Researcher: The target is a DUF370 domain-containing protein from Chloroflexota.

Target sequence: MADRTELVHVGFDNSLALNRVIAVAAPTSAPVKRMVQRGKQQERVIDLTSGRRTKAVVVLEDDWVALIAITPETFASRVASIRQASDAAA

Starting binder: NSASDDFEMLRGMRDVYRKALENPGAFYQLKDDFIREKAAKLGMTEDEVAEFFTAFPIVGFQPEVEELEAKQQ

Computed backbone of the complex, before any changes:
């Protein structure tokens, strides 16, 4: 059965495919800043902030990271809502 | 440690959660074995590995992880 791609809206008509997301973190800790810096060096950063302040860093498959303008808590809440809707439809 | 090691740790912990959902009684053993293995491989303490996962919450498993941890008590 083909899996439906679930999208998480992250503002300004930007979305991320949930099946590519591994983790979501605040942008402030040293391990997170290091991961973003390494991603920039490898040209594997997706800036989805539309010029706004980065509020979260999303770790994606294939060593990609995304910068988003919603908080980790808001992102996680939207993922939980998607998971609950998917479970209810089953 | 390099960013590549960080991605590997995150994917590995996600796999631990996936396995634990299929076998909840094994959760703490799977988690402890993973943390010990990565600490040894990367030259980190087990506490440093555990703290890494505080900075990077794995998406899509938080309610299930909380339930698994409660069941181990």
């Amino acid at each position: 059965m083909a899996d439906r791609t679930e999208l998480v809206h992250v503002g300004f008509d930007n979305s991320l495919a949930l099946n590519r997301v591994i983790a979501v973190a605040a942008p402030t800790s040293a391990p997170v800043k290091r991961m973003v810096q390494r991603g920039k060096q490898q040209e594997r950063v997706i800036d989805l902030t539309s010029g706004r302040r980065t509020k979260a860093v999303v770790v994606l498959e294939d060593d990609w990271v995304a910068l988003i303008a919603i908080t980790p808590e808001t992102f996680a809440s939207r993922v939980a809502s998607i998971r609950q809707a998917s479970d209810a439809a089953a | 440690n390099s960013a590549s090691d960080d991605f590997e740790m995150l994917r590995g912990m996600r796999d631990v959660y996936r396995k634990a959902l299929e076998n909840p009684g094994a959760f703490y053993q799977l988690k402890d074995d993973f943390i010990r293995e990565k600490a040894a491989k990367l030259g980190m303490t087990e506490d440093e590995v555990a703290e890494f996962f505080t900075a990077f919450p794995i998406v899509g498993f938080q309610p299930e992880v909380e339930e698994l941890e409660a069941k181990q008590q």

All the structures and binding effects we discuss are predicted, not measured.

The first step is R14F. What does the binder's Arg14 touch, and what follows?

Modeller: Arg14, on helix 1, forms a salt bridge with the target's Glu61. The mutation weakens the modelled interaction. Phenylalanine cannot be placed reliably, but losing the charge pair is a likely cause.

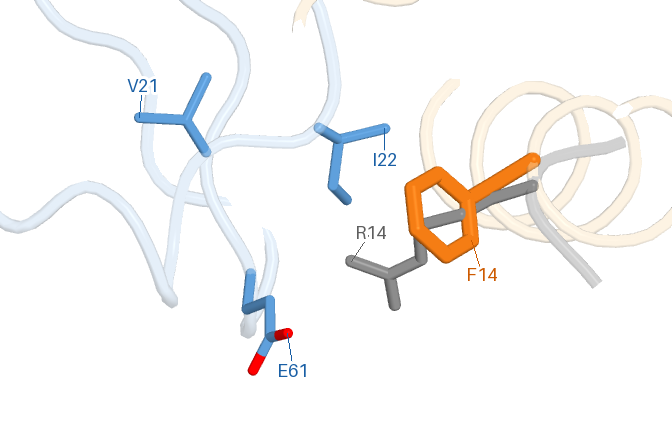
R14F is shown with the old side chain in gray, the new one in orange, and target residues Val21, Ile22 and Glu61 in blue. These views use one predicted model apiece and draw its polar contacts as dashes; a bond that most other predictions lack is treated as absent in the text.

Researcher: What about D6F, on the same helix?

Modeller: Asp6 pairs with the target's Arg34 and rests against Met35. The modelled interaction gets weaker. Phe6 lies against both residues, but that packing apparently cannot replace the salt bridge.

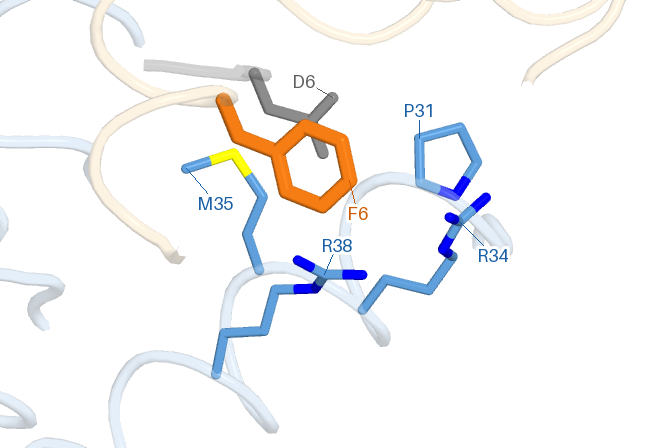
D6F is shown beside the target's Pro31, Arg34, Met35 and Arg38.

Researcher: And R14Y?

Modeller: This replaces the arginine paired with the target's Glu61, and the modelled interaction becomes far weaker. The tyrosine's position is uncertain; its hydroxyl is presumably no substitute for a positive charge. The starting design remains the incumbent.

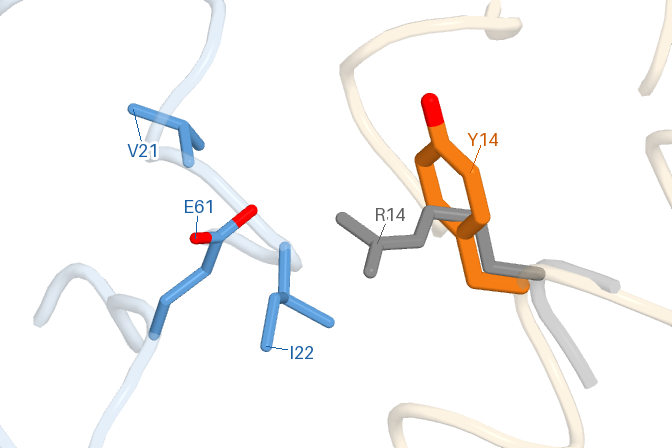
R14Y is shown near the target's Val21, Ile22 and Glu61.

Researcher: What does P57R do?

Modeller: Pro57, in a binder loop, makes a backbone hydrogen bond to the target's strand at Val24. The modelled interaction gets much stronger, and this becomes the incumbent. Arg57 keeps that bond and adds a salt bridge to the target's Glu73. The binder's Ser2 gains a backbone hydrogen bond to target Arg38, while its Arg11 leaves target Ile22. The new bridge may help, but so may simply freeing the loop from proline's rigid ring.

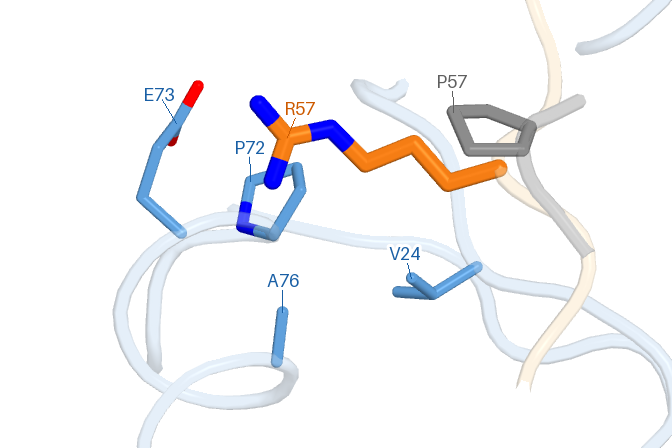
P57R is shown with the target's Val24, Pro72, Glu73 and Ala76.

Researcher: How does S2N/F52Y compare with that incumbent?

Modeller: Ser2, near the binder's N-terminus, holds that bond to Arg38, and Phe52 on helix 3 sits against the target's Pro31. The modelled interaction is about the same, so neither mutation is kept. Tyr52 retains Pro31 and hydrogen-bonds to the target's Arg34, while Asn2 has no lasting contact. Gain and loss may cancel.

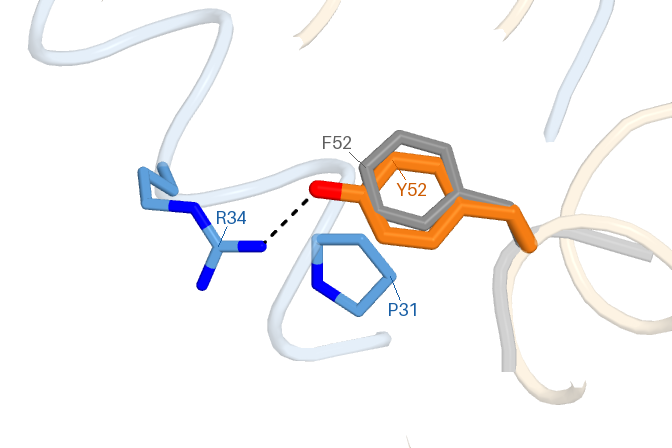
F52Y is shown beside the target's Pro31 and Arg34.

Researcher: What happens with F61A?

Modeller: Phe61, on helix 4, only grazes the target's Arg83. Alanine strengthens the modelled interaction and is carried forward. It makes no persistent target contact, and the binder's Arg57 loses its bridge to Glu73, so the contacts don't explain the gain.

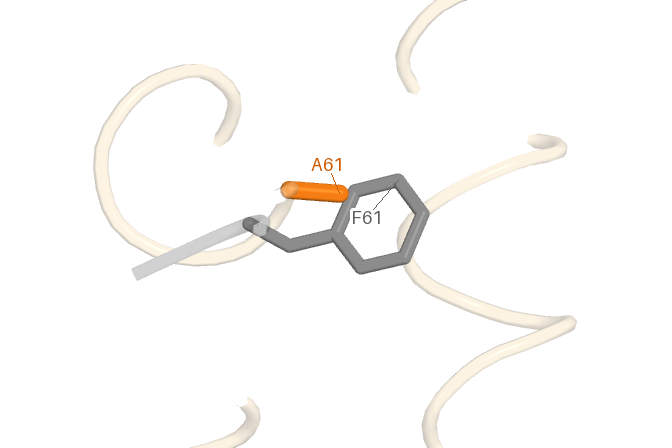
F61A is shown with no target residue near enough to draw.

Researcher: And S2E/D6F?

Modeller: In this incumbent, Ser2 brushes the target's Arg38, while Asp6 forms a salt bridge with that arginine and leans on Met35. The modelled interaction weakens. Glu2 finds no stable partner, and Phe6 lies against the target's Arg34 and Met35. The binder's Asn1 loses a backbone hydrogen bond to Arg38, although its Glu64 gains a bridge to target Arg83. Losing the aspartate probably matters, since D6F alone also costs predicted strength.

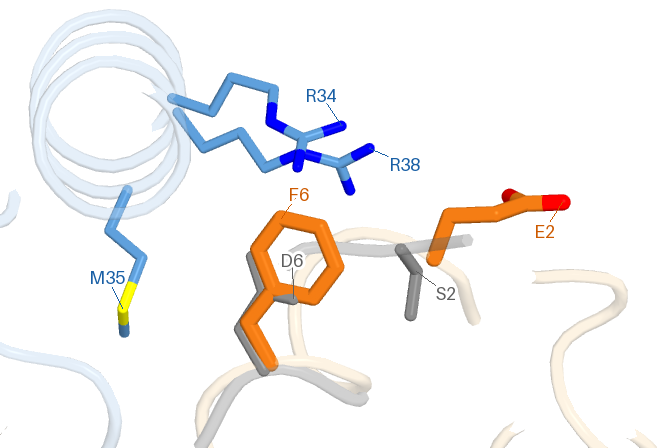
S2E/D6F is shown with the target's Arg34, Met35 and Arg38.

Researcher: What about F7M/R57K?

Modeller: Phe7, on helix 1, nestles among the target's Met35, Val59, Asp63, Trp64 and Val65; Arg57 bonds to the backbone of target Val24. The pair gives a weaker modelled interaction. Lys57 preserves the backbone bond, but Met7 reaches only Val59 and Asp63. The ring likely fills this largely hydrophobic patch better, though the two mutations aren't separated.

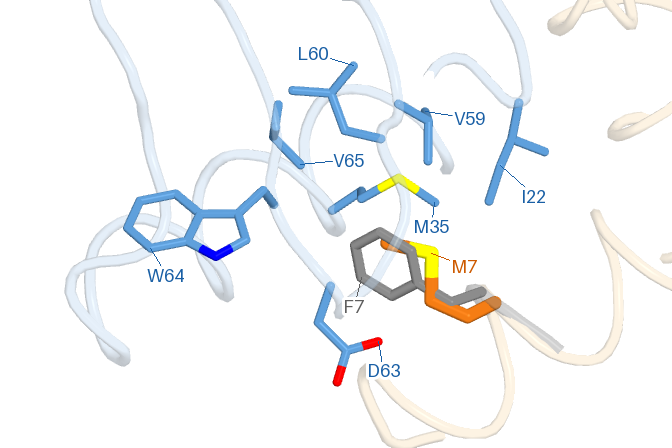
F7M is shown among target residues including Met35, Val59, Asp63, Trp64 and Val65.

Researcher: R57E reverses a charge. What comes of that?

Modeller: Arg57's only steady contact here is the backbone bond to the target's Val24. The modelled interaction is essentially unchanged, and the incumbent stays. Glu57 makes the same bond, and the binder's Val59 now touches Val24 too. This suggests the backbone matters more than the charge at position 57.

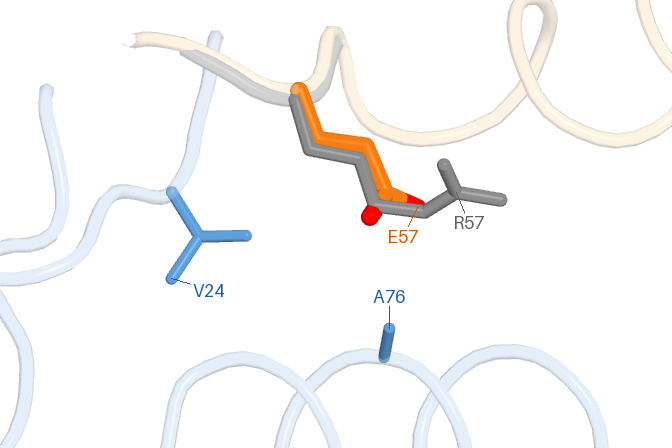
R57E is shown beside the target's Val24 and Ala76.

Researcher: How does D6W/L10M fare?

Modeller: Asp6 contacts the target's Met35 and pairs with Arg38; Leu10, a turn further along helix 1, meets the target's Met35 and Val59. The modelled interaction gets weaker. Met10 keeps leucine's partners, and Trp6 spreads over the target's Arg34, Met35 and Arg38 without a salt bridge. The binder's Ala3 reaches target Gln42, its Phe7 trades Trp64 for Arg38 and Gly39, and its Asn1 loses the bond to Arg38. The missing acid is a plausible cause, though Met10 may contribute.

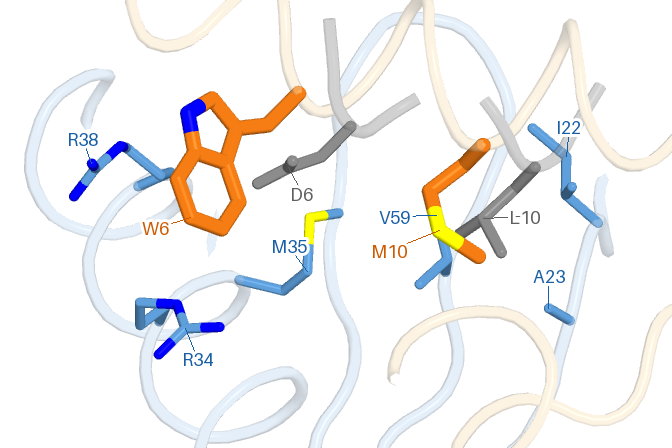
D6W/L10M is shown with target residues including Arg34, Met35, Arg38 and Val59.

Researcher: And F56M?

Modeller: Phe56, in the binder's loop, touches Ala23, Ala25, Pro31, Val32, Met35 and Val59 of the target. With methionine, the modelled interaction is far weaker. Met56 keeps only Pro31, Val32 and Met35. The binder's Arg57 settles against target Val24, but its Asp6 loses the Arg38 bridge and its Phe7 loses Trp64. A slim, flexible chain probably cannot span this pocket between helix and strands as the ring does.

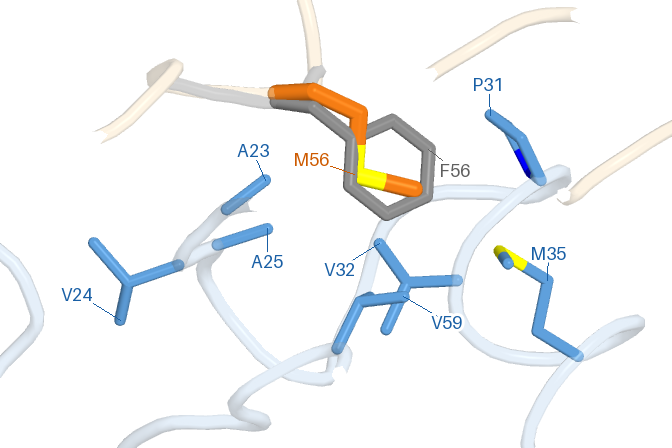
F56M is shown among target residues including Ala23, Ala25, Pro31, Val32, Met35 and Val59.

Researcher: What does L10I/L42F do?

Modeller: Leu10 lies against the target's Met35 and Val59, while Leu42 on helix 2 has no regular target contact. The modelled interaction holds about level, so neither mutation is adopted. Ile10 keeps the same partners and Phe42 stays off the interface, which may be why. New contacts from the binder's Arg14 to target Ile22, and from its Glu64 to Arg83, bring no evident benefit.

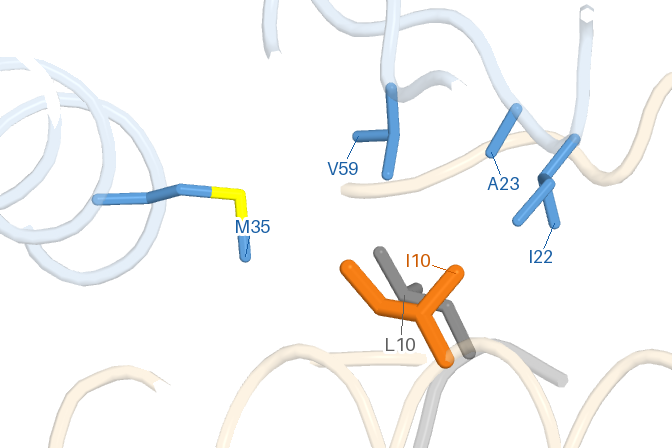
L10I is shown with the target's Ile22, Ala23, Met35 and Val59.

Researcher: And R14L/F56L?

Modeller: Arg14 pairs with the target's Glu61, and Phe56 fills the hydrophobic pocket. The modelled interaction weakens sharply. Leu14 merely skims the target's Ile22, and Leu56 reaches only Ala23. Nearby packing rearranges, with the binder's Phe7 losing target Trp64 and its Leu10 trading Met35 for Ile22. Both the lost charge and the underfilled pocket probably count, given the single mutations at these positions.

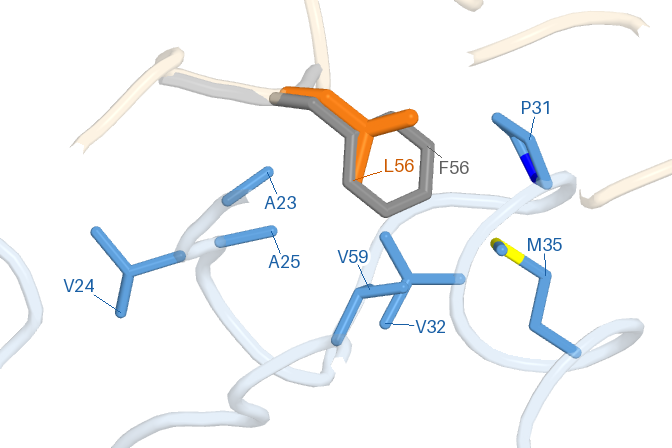
F56L is shown among target residues including Ala23, Pro31, Val32 and Met35.

Researcher: What about S4N?

Modeller: Ser4, early in helix 1, lightly touches the target's Asp63. There is no appreciable change in the modelled interaction, and serine stays. Asn4 is just as peripheral, which likely explains it, even though the binder's Glu64 gains a bridge to target Arg83.

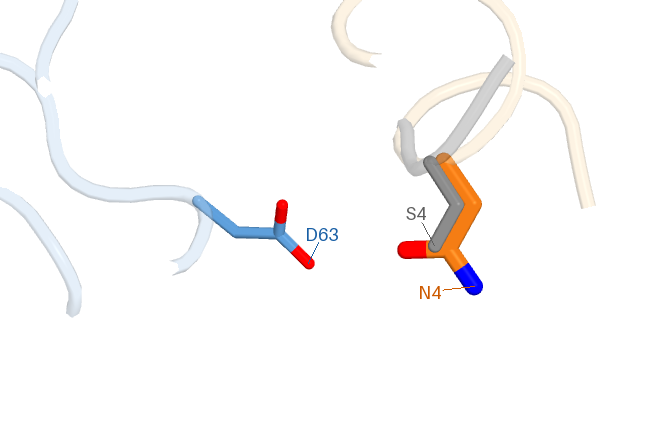
S4N is shown beside the target's Asp63.

Researcher: What happens with L10I/A55M?

Modeller: Leu10 meets the target's Met35 and Val59; Ala55, on helix 3, only skirts the target's Val24, Ala25, Ser29, Pro31 and Val32. The modelled interaction gets stronger, making this the incumbent. Met55 presses on Ser29 and Pro31, and Ile10 shifts to target Ile22.

Helix 1 changes partners too: Ala3 meets the target's Arg34, Ser4 hydrogen-bonds to Arg38, and Asp6 touches Pro31. The binder's Asn1 and Asp6 release Arg38, and its Phe7 leaves Trp64. Methionine's longer reach may be responsible, since the other step containing L10I is neutral, but neither mutation appears alone.

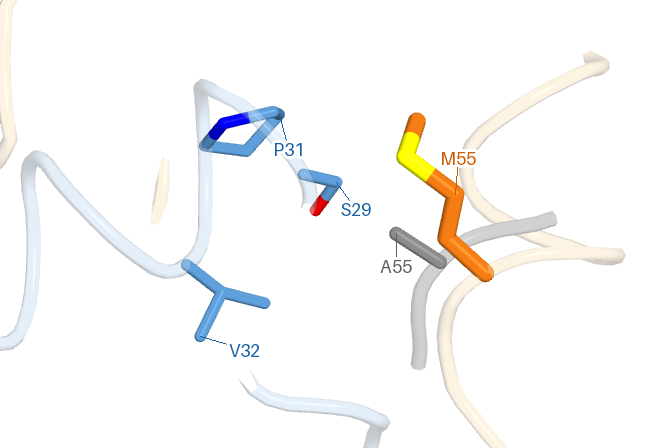
A55M is shown with the target's Ser29, Pro31 and Val32.

Researcher: And R57E/E69I?

Modeller: Arg57 makes its backbone bond with the target's Val24, and Glu69 on helix 4 has no sustained target contact. The modelled interaction strengthens, and both mutations are kept. Glu57 retains the bond, Ile69 has no steady target partner either, and the binder's Val59 gains contact with Val24. R57E alone adds that same contact to an earlier incumbent without benefit, so the contacts leave this gain unexplained.

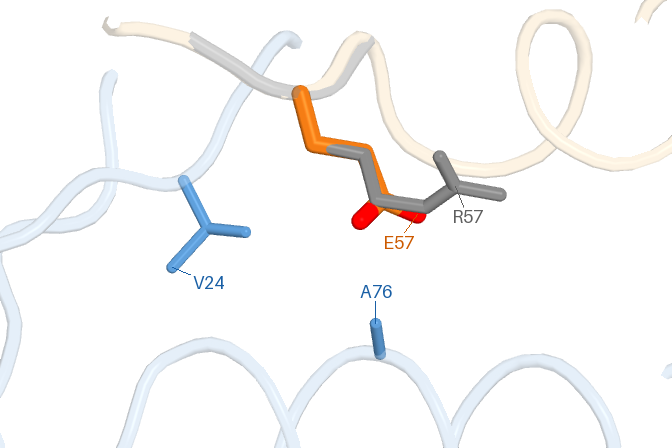
R57E is shown near the target's Val24 and Ala76.

Researcher: Which design is best overall?

Modeller: The one carrying L10I/A55M/P57E/F61A/E69I, whose modelled interaction is far stronger than the starting binder's and whose interface is predicted with confidence.

Final binder: NSASDDFEMIRGMRDVYRKALENPGAFYQLKDDFIREKAAKLGMTEDEVAEFFTMFEIVGAQPEVEELIAKQQ

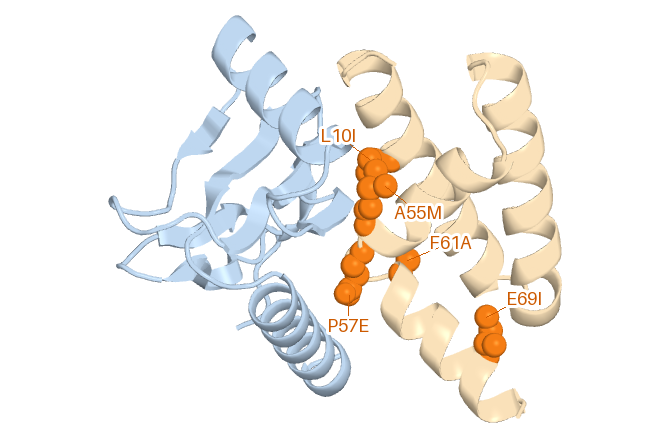
The final complex is shown with the target in pale blue, the binder in pale orange, and side chains that differ from the start as orange spheres.

Researcher: What does this target want from a binder?

Modeller: The predictions favor a hydrophobic center edged by complementary charges. The binder's Phe56 fills the pocket around the target's Ala23, Val32 and Met35, with its Phe7 covering the neighboring patch. Binder residues Phe52 and Met55 sit over target Pro31, and Ile10 meets target Ile22. Binder positions 57 and 59 hydrogen-bond to the target's strand backbone at Val24 and Ile22, with valine at 59 adding hydrophobic packing and either arginine or glutamate serving at 57. Around these, the binder's Asp6 pairs with target Arg34 or Arg38, its Arg11 with Asp63, and its Arg14 with Glu61.

On the binder, the predictions disfavor aromatic replacements for Asp6 or Arg14, smaller side chains at 56 and probably at 7, and proline at 57. At the barely engaged position 61, they prefer alanine to phenylalanine.